The target is the delta subunit of ATP synthase from Helicobacter hepaticus, and the binder is a nanobody. The site is mostly helical, with hydrophobic side chains lying among polar and charged ones.

Target sequence: MFNIISKKYTQALVDSGSNLDETLSILKGLSLALKDKRNADIIASPFLSKTQKEQFLLESVGKVDMKLQNFFRLLAQSDRILLIPYISDELERRLLARKKEYAATLTAKESLDTKTLEKIQDSLAKKLGVKLSIKQRLSEVDGIKLSVEDLGIEVSFSKERFSNDLKHHILKAL

Starting nanobody: DVQLQASGGGSVQAGGSLRLSCVASQNILNFLYMGWYRQVPGSQRERVALILGTYTTYAGSVEGRFTISRDNAKNSIYLQMNNLKPEDSAVYYCRAFGINDYWGQGTQVTVSS

The two are predicted to dock like this:
Amino acid sequence: MFNIISKKYTQALVDSGSNLDETLSILKGLSLALKDKRNADIIASPFLSKTQKEQFLLESVGKVDMKLQNFFRLLAQSDRILLIPYISDELERRLLARKKEYAATLTAKESLDTKTLEKIQDSLAKKLGVKLSIKQRLSEVDGIKLSVEDLGIEVSFSKERFSNDLKHHILKAL
Amino acid sequence: DVQLQASGGGSVQAGGSLRLSCVASQNILNFLYMGWYRQVPGSQRERVALILGTYTTYAGSVEGRFTISRDNAKNSIYLQMNNLKPEDSAVYYCRAFGINDYWGQGTQVTVSS
């Protein structure tokens, strides 16, 4: 559900003609703050009015063009400020796709080192004929999941294959 | 109910620096954001800087020269003002915004040519 709604708001941003690089920078900053539970709880409070939510957004973004102001007013009026992190992710995905660049998400219990991630990224990009950026997400799930949503790719691996051979296993599963 | 005490204003020559402080009487994590605003006589208050968690934003006229920061343990925010210009002269107010909206008393900043 959030993906469908967020895609609609993101399409409205893309159609608006606003500077999308600047817009993404703003949305990323707000997203980090809105993922903080204390801030999310205040925004979800029934004691914070839609007028206060609108004021919060417009003060937070400062001087922006009228189309972007109207976008934030729409989010406040529909009580959808907490969708900003999802809209930010979707807009970033769209901007990467324009450059034939795609986001991949690697979900694991532990972080991979940078060199291992770069090797996986480069090999997968070569195999798929695109540019990739891999983002890590830590999770309590056992094993490793790799997804490239825009290309319809999702693969999973067992924990015992979490080793220097990880690149080989991912490429084999494609 | 919430008191915001601003301090650190004063007079400096152009090019100088000042550091403003604002101490809240409550835990600043109870607010959505805090910020600095300024006002010259006859004008509306304008936002100078705002801090929301790790997100900061600035008025275009001060970007690159001013830095807002937060110390949660001291229930304080700060404004480091570098390379001050005469047009930065104003009364500076701190604000705490959430379900309620609180303002400090202000501190005067005067920048001479």

Every structure and outcome here is computed, and none reflects a measured affinity. Residues are numbered sequentially along each chain, not by an antibody scheme.

## Trial 1: L29S and Y55M

The binder's Leu29, in CDR1, rests against the target's Arg38. Its Tyr55, in CDR2, covers the target's Gly29, Leu30 and Ser60 and hydrogen-bonds to the Ser60 backbone. What do L29S and Y55M do together?

The predicted loss is large. The variant has no reliable placement on the target, and neither mutation can be blamed individually.

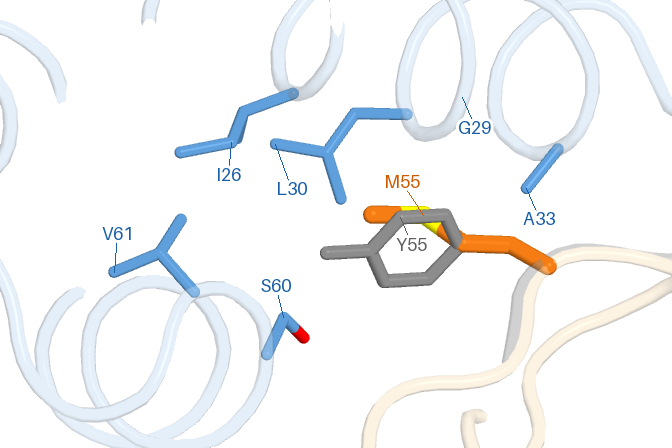
Y55M laid onto the earlier pose near Gly29, Leu30 and Ser60, with the old side chain gray, the new one orange and target residues blue. Only one of the repeated predictions is pictured each time, with dashes for its possible hydrogen bonds; the description keeps to bonds found in a majority of the models.

## Trial 2: L29D and T57N

The binder's Thr57, in CDR2, only grazes the target's Glu59 and Ser60. How does T57N fare alongside L29D, next to Arg38?

The modelled interface improves, and both mutations are kept. Asp29 still lies against Arg38, while Asn57 contacts Ser60 and hydrogen-bonds to the backbones of Ser60 and Val61. Complementary charge and the amide's longer reach could each contribute.

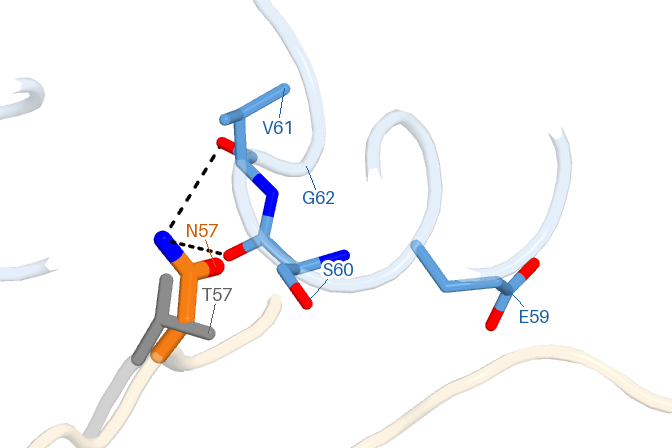
T57N beside the target's Glu59, Ser60 and Val61.

## Trial 3: L32F

In CDR1, the binder's Leu32 sits against the target's Asn39, Ile42, Ile43 and Phe56. What follows from L32F?

The predicted effect is strongly negative. The binder shifts, and Phe32 leaves Ile42 and reaches Ala33, Leu34 and Ser60. Despite new contacts elsewhere, Asp29 loses Arg38 and the binder's Tyr37 loses its hydrogen bond to Glu59. The ring is probably too bulky for the original fit.

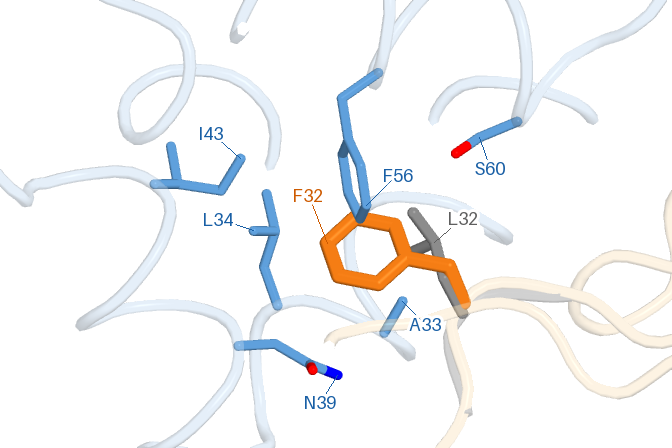
L32F near the target's Asn39, Ile43 and Phe56, with the old binder laid onto the new pose.

## Trial 4: L52F

The binder's Leu52, in CDR2, touches the target's Ala33 and Phe56. What does L52F do here?

It brings a predicted gain and is carried forward. Phe52 keeps those contacts and adds Leu30, Leu34 and Asn39, apparently filling a largely hydrophobic hollow. That seems to outweigh Leu32 losing Asn39 and Asn57 losing its bond to Val61.

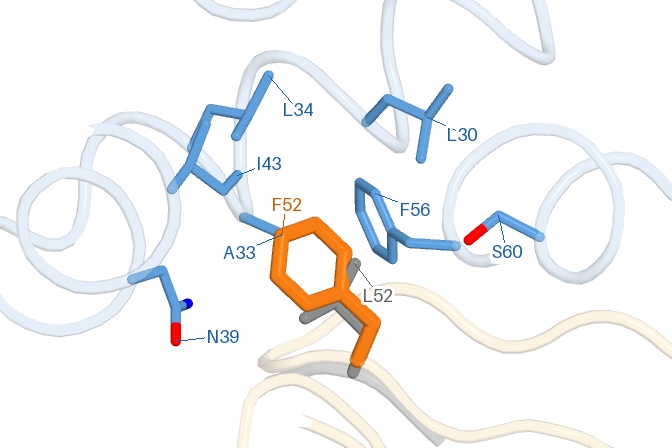
L52F among the target's Leu30, Ala33, Leu34, Asn39 and Phe56.

## Trial 5: Y55F and G98R

The binder's Tyr55 hydrogen-bonds to the target's Ser60 backbone, and its Gly98, in CDR3, makes a backbone hydrogen bond to Gln52. How do Y55F and G98R compare?

The pair scores below the best design so far. Phe55 keeps its packing without the hydrogen bond. Arg98 contacts Ile42 instead of Gln52, and the neighboring Phe97 loses the target's Gln55 and Phe56. Either mutation could be responsible.

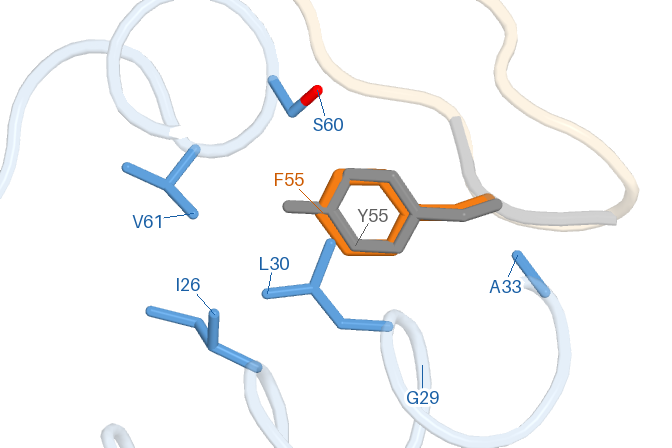
Y55F beside the target's Gly29, Leu30 and Ser60.

## Trial 6: D29E and L50N

The binder's Asp29 now forms a salt bridge with the target's Arg38, and its Leu50, in CDR2, lies against Glu59 and Ser60. What comes of D29E with L50N?

The modelled interface deteriorates. Glu29 preserves the salt bridge, but Asn50 hardly reaches the target, and hydrogen bonds to the Glu59 and Ser60 backbones disappear, although others form. Lost leucine packing is a plausible cause, but the pair leaves this unresolved.

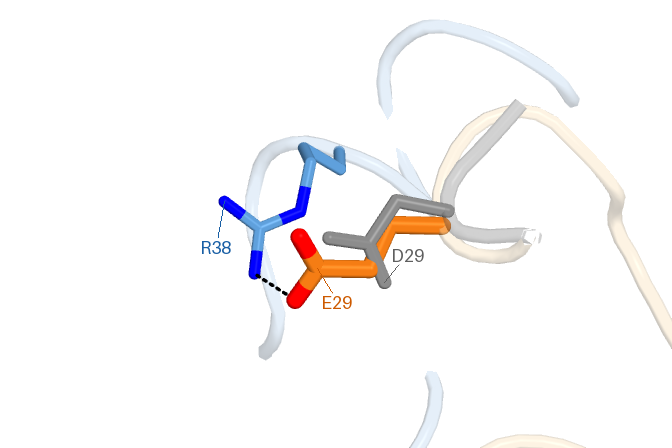
D29E beside the target's Arg38.

## Trial 7: Y55H

The binder's Tyr55 spans the target's Gly29, Leu30 and Ser60. What happens with Y55H alone?

The change is computed to be highly unfavorable. His55 retains those contacts and the Ser60 hydrogen bond, though the binder's Arg47 loses its bond to the Glu59 backbone. These contacts hardly explain so large a loss. Perhaps a smaller, more polar ring covers this patch less well.

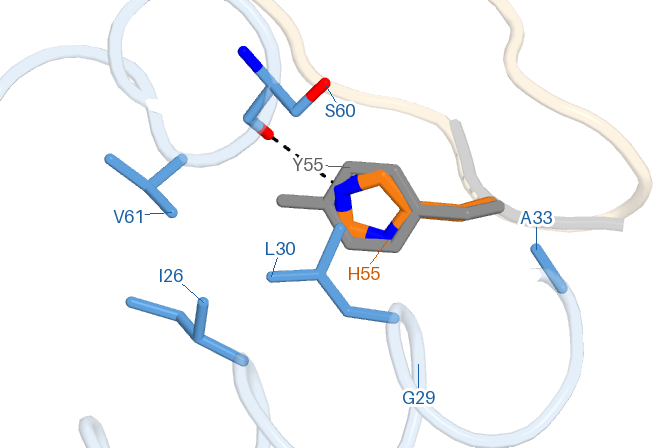
Y55H near the target's Gly29, Leu30 and Ser60.

## Trial 8: D29F

The binder's Asp29 both touches the target's Arg38 and pairs with its charge. How does D29F fare?

The predicted effect is negative. Phe29 still contacts Arg38 but cannot form the salt bridge, suggesting that charge matters here beyond packing.

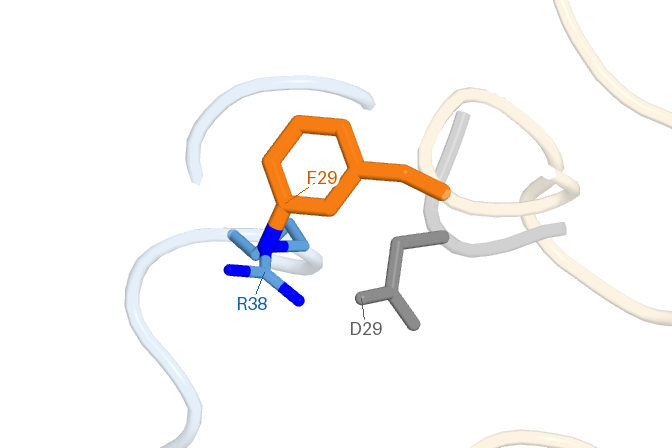
D29F next to the target's Arg38.

## Trial 9: F52M

The binder's Phe52 contacts the target's Leu30, Ala33, Leu34, Asn39 and Phe56. What does F52M change?

It produces a predicted loss. Met52 reaches only Ala33 and Phe56, as leucine did. A slim, flexible chain probably leaves the hollow underfilled.

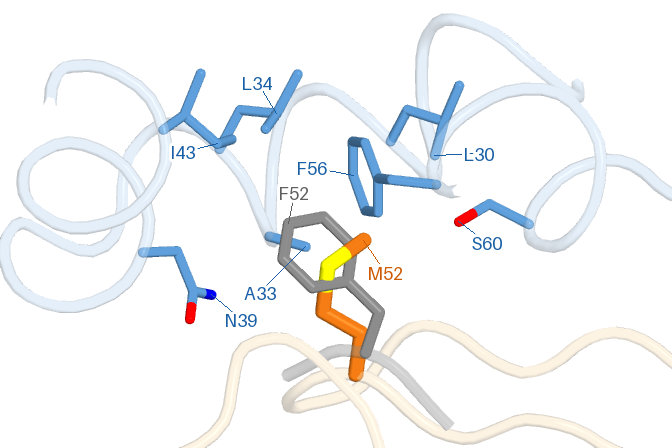
F52M facing the target's Leu30, Ala33, Leu34 and Phe56.

## Trial 10: F52W

What if F52W instead puts a larger ring where the binder's Phe52 meets the target's Leu30, Leu34 and Phe56?

The modelled interface deteriorates sharply. Trp52 gains Ile43 and a hydrogen bond to Asn39 but loses Leu30, while the binder's Tyr33 stops packing against Glu59. The indole may be too large to settle as phenylalanine does.

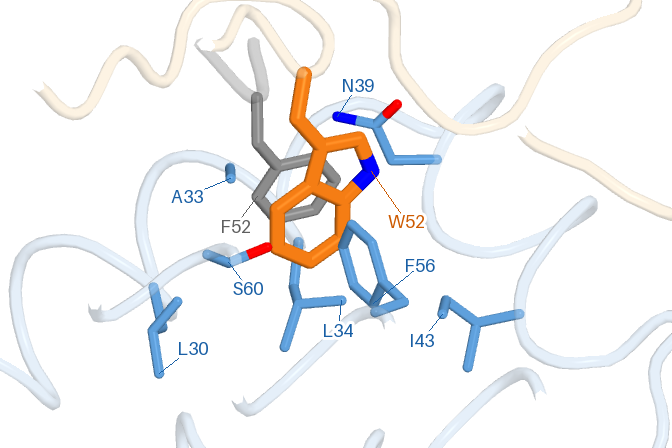
F52W among the target's Leu30, Leu34, Asn39, Ile43 and Phe56.

## Trial 11: L32F with Phe52 present

The binder's Leu32 now touches the target's Ile42, Ile43 and Phe56. How does L32F behave in this setting?

It again scores far below the best design so far, this time without a dependable pose. Crowding would explain both results.

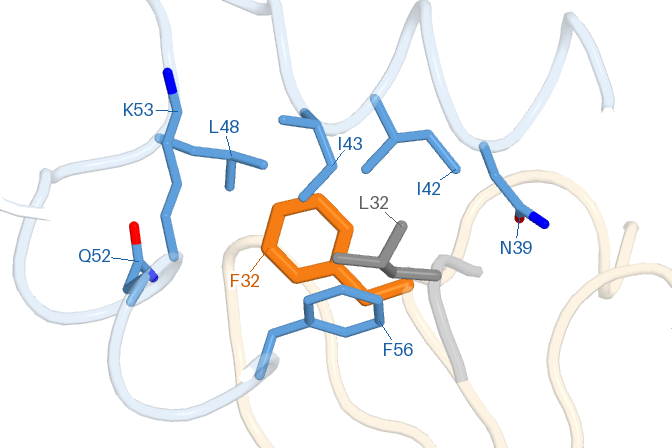
L32F near the target's Ile42, Ile43 and Phe56.

## Trial 12: F97L

In CDR3, the binder's Phe97 lies against the target's Gln52, Gln55 and Phe56. What is the effect of F97L?

The result is a large predicted loss. Leu97 makes no consistent contact, and the binder's Ile99 loses its backbone hydrogen bond to Gln52. The ring probably both reaches the helix and steadies the loop.

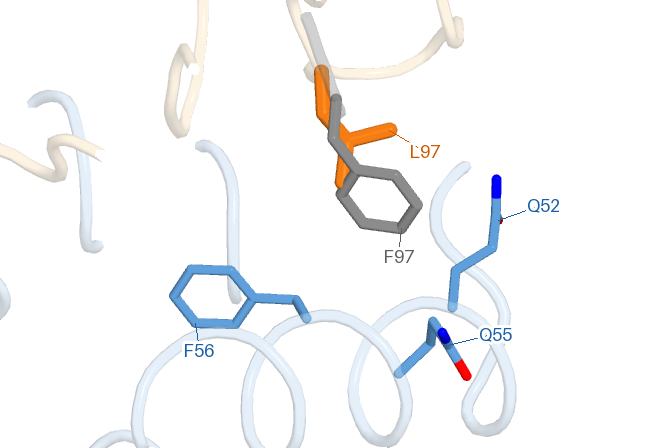
F97L opposite the target's Gln52, Gln55 and Phe56.

## Trial 13: Y33F

The binder's Tyr33, in CDR1, contacts the target's Phe56 and Glu59. What happens when Y33F removes its hydroxyl?

The predicted effect is positive, and the mutation is kept. Phe33 touches the same residues, so the contacts do not explain the gain. It may avoid the cost of burying a hydroxyl that lacks a steady partner.

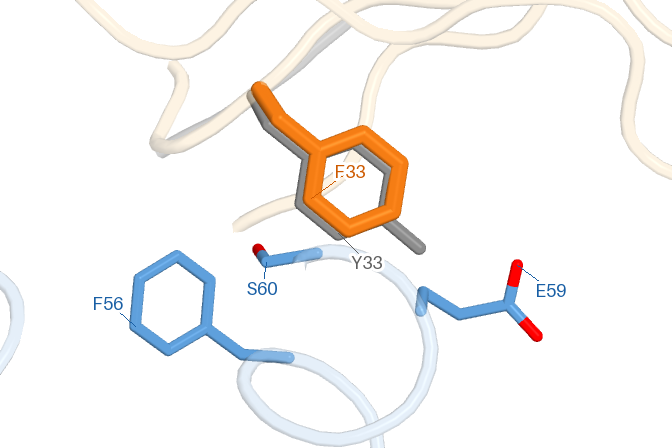
Y33F beside the target's Phe56 and Glu59.

## Trial 14: F52Y

The binder's Phe52 sits among the target's Leu30, Ala33, Leu34, Asn39 and Phe56. What happens when F52Y adds a hydroxyl?

The change is computed to be strongly unfavorable. The binder moves, and Tyr52 instead contacts the target's Leu82 and makes a backbone hydrogen bond to Tyr86. The original hollow probably cannot accommodate the polar tip.

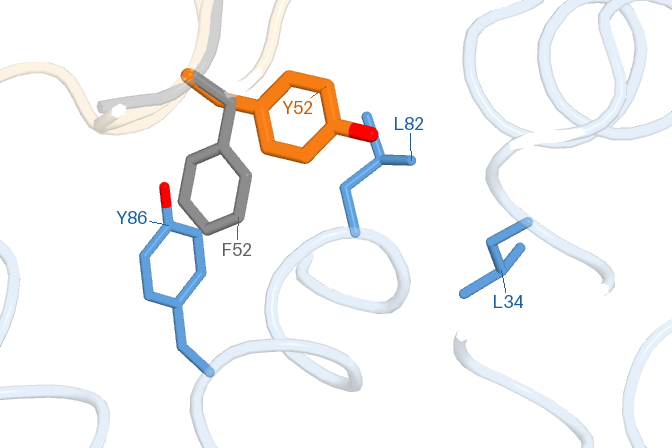
F52Y with the target's Leu34, Leu82 and Tyr86, the old binder laid onto the new pose.

## Trial 15: F33K

The binder's Phe33 rests on the target's Phe56 and Glu59. How does a positive charge, from F33K, fare?

The variant scores far below the best design so far. Lys33 still touches Phe56 and forms a salt bridge with Glu59, but Leu50 loses Glu59 and Phe97 loses Gln55. The ion pair apparently cannot replace the ring's packing.

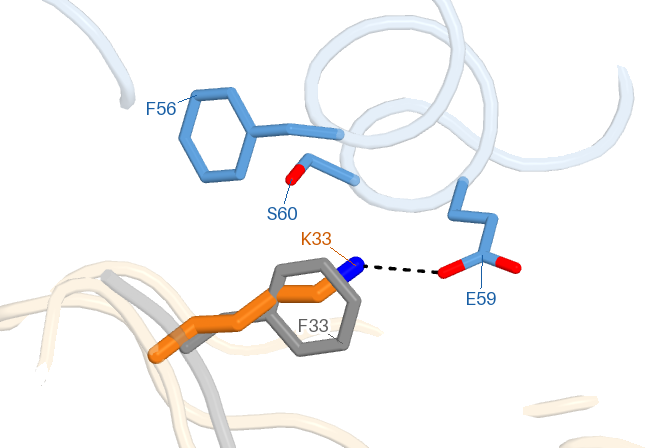
F33K next to the target's Phe56 and Glu59.

## Trial 16: D101N

The binder's Asp101, in CDR3, just brushes the target's Gln55. Does D101N matter?

The predicted effect is neutral, and the design keeps Asp101. Asn101 has no persistent contact, consistent with a peripheral position.

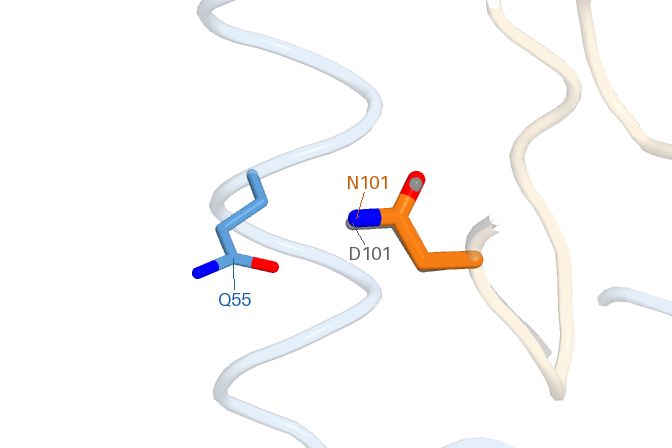
D101N near the target's Gln55.

## Trial 17: N57H and F97P

The binder's Asn57 hydrogen-bonds to the target's Ser60 backbone, while its Phe97 contacts Gln52, Gln55 and Phe56. What do N57H and F97P do together?

The predicted loss is large, and no trustworthy pose emerges. Removing the Phe97 ring is suspect given F97L, but His57 may also contribute.

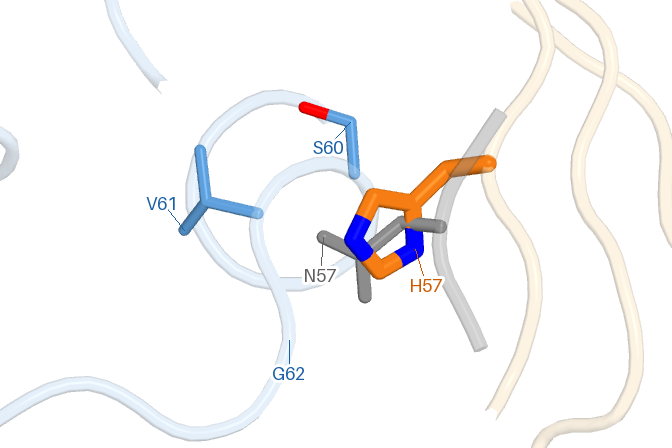
N57H near the target's Ser60, Val61 and Gly62.

## Trial 18: G98N

The binder's Gly98 now makes only slight contact with the target's Leu48 and Gln52. What does G98N do?

The modelled interface deteriorates. Asn98 merely skims Ile42 and Leu48, while Phe97 trades Gln55 and Phe56 for Leu48. Arg98 accompanied the same losses, so glycine may permit the loop shape that positions Phe97.

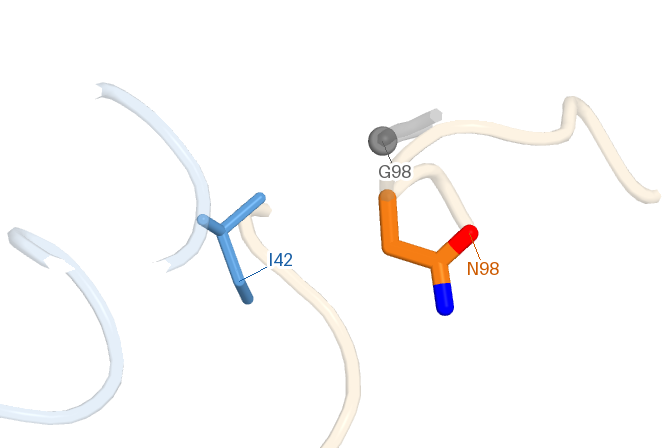
G98N near the target's Ile42.

## What the predictions favor

The best design overall carries L29D, Y33F, L52F and T57N, and its modelled interface scores far above that of the start.

Final nanobody: DVQLQASGGGSVQAGGSLRLSCVASQNIDNFLFMGWYRQVPGSQRERVALIFGTYTNYAGSVEGRFTISRDNAKNSIYLQMNNLKPEDSAVYYCRAFGINDYWGQGTQVTVSS

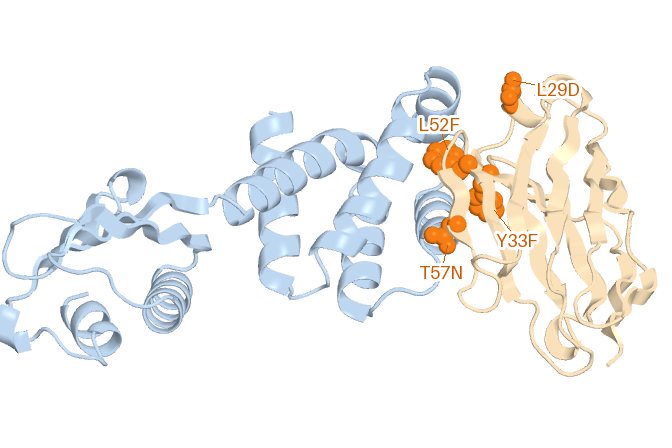
The final complex, with the target pale blue, the binder pale orange and side chains that differ from the start as orange spheres.

The predictions favor a closely fitted hydrophobic core around the target's Phe56. On the binder, that means leucine at 32 and phenylalanine at 33, 52 and 97, with glycine kept at 98. Position 52 is especially selective: leucine and methionine seem too small, tryptophan too large and tyrosine too polar.

Around this core, they favor an acidic residue at binder position 29 facing Arg38, and Tyr55 over the target's Gly29, Leu30 and Ser60. The binder's Asn57 and Leu50 also contact Ser60, though neither was tested alone. Its Tyr37, Arg47 and Arg95 make polar contacts with Glu59, and Ile99 meets Phe47 and Leu48, but none of these was varied.

The changes to avoid are a bulky ring at 32, loss of the ring at 97, histidine at 55, and giving up core packing for a new hydrogen bond or salt bridge.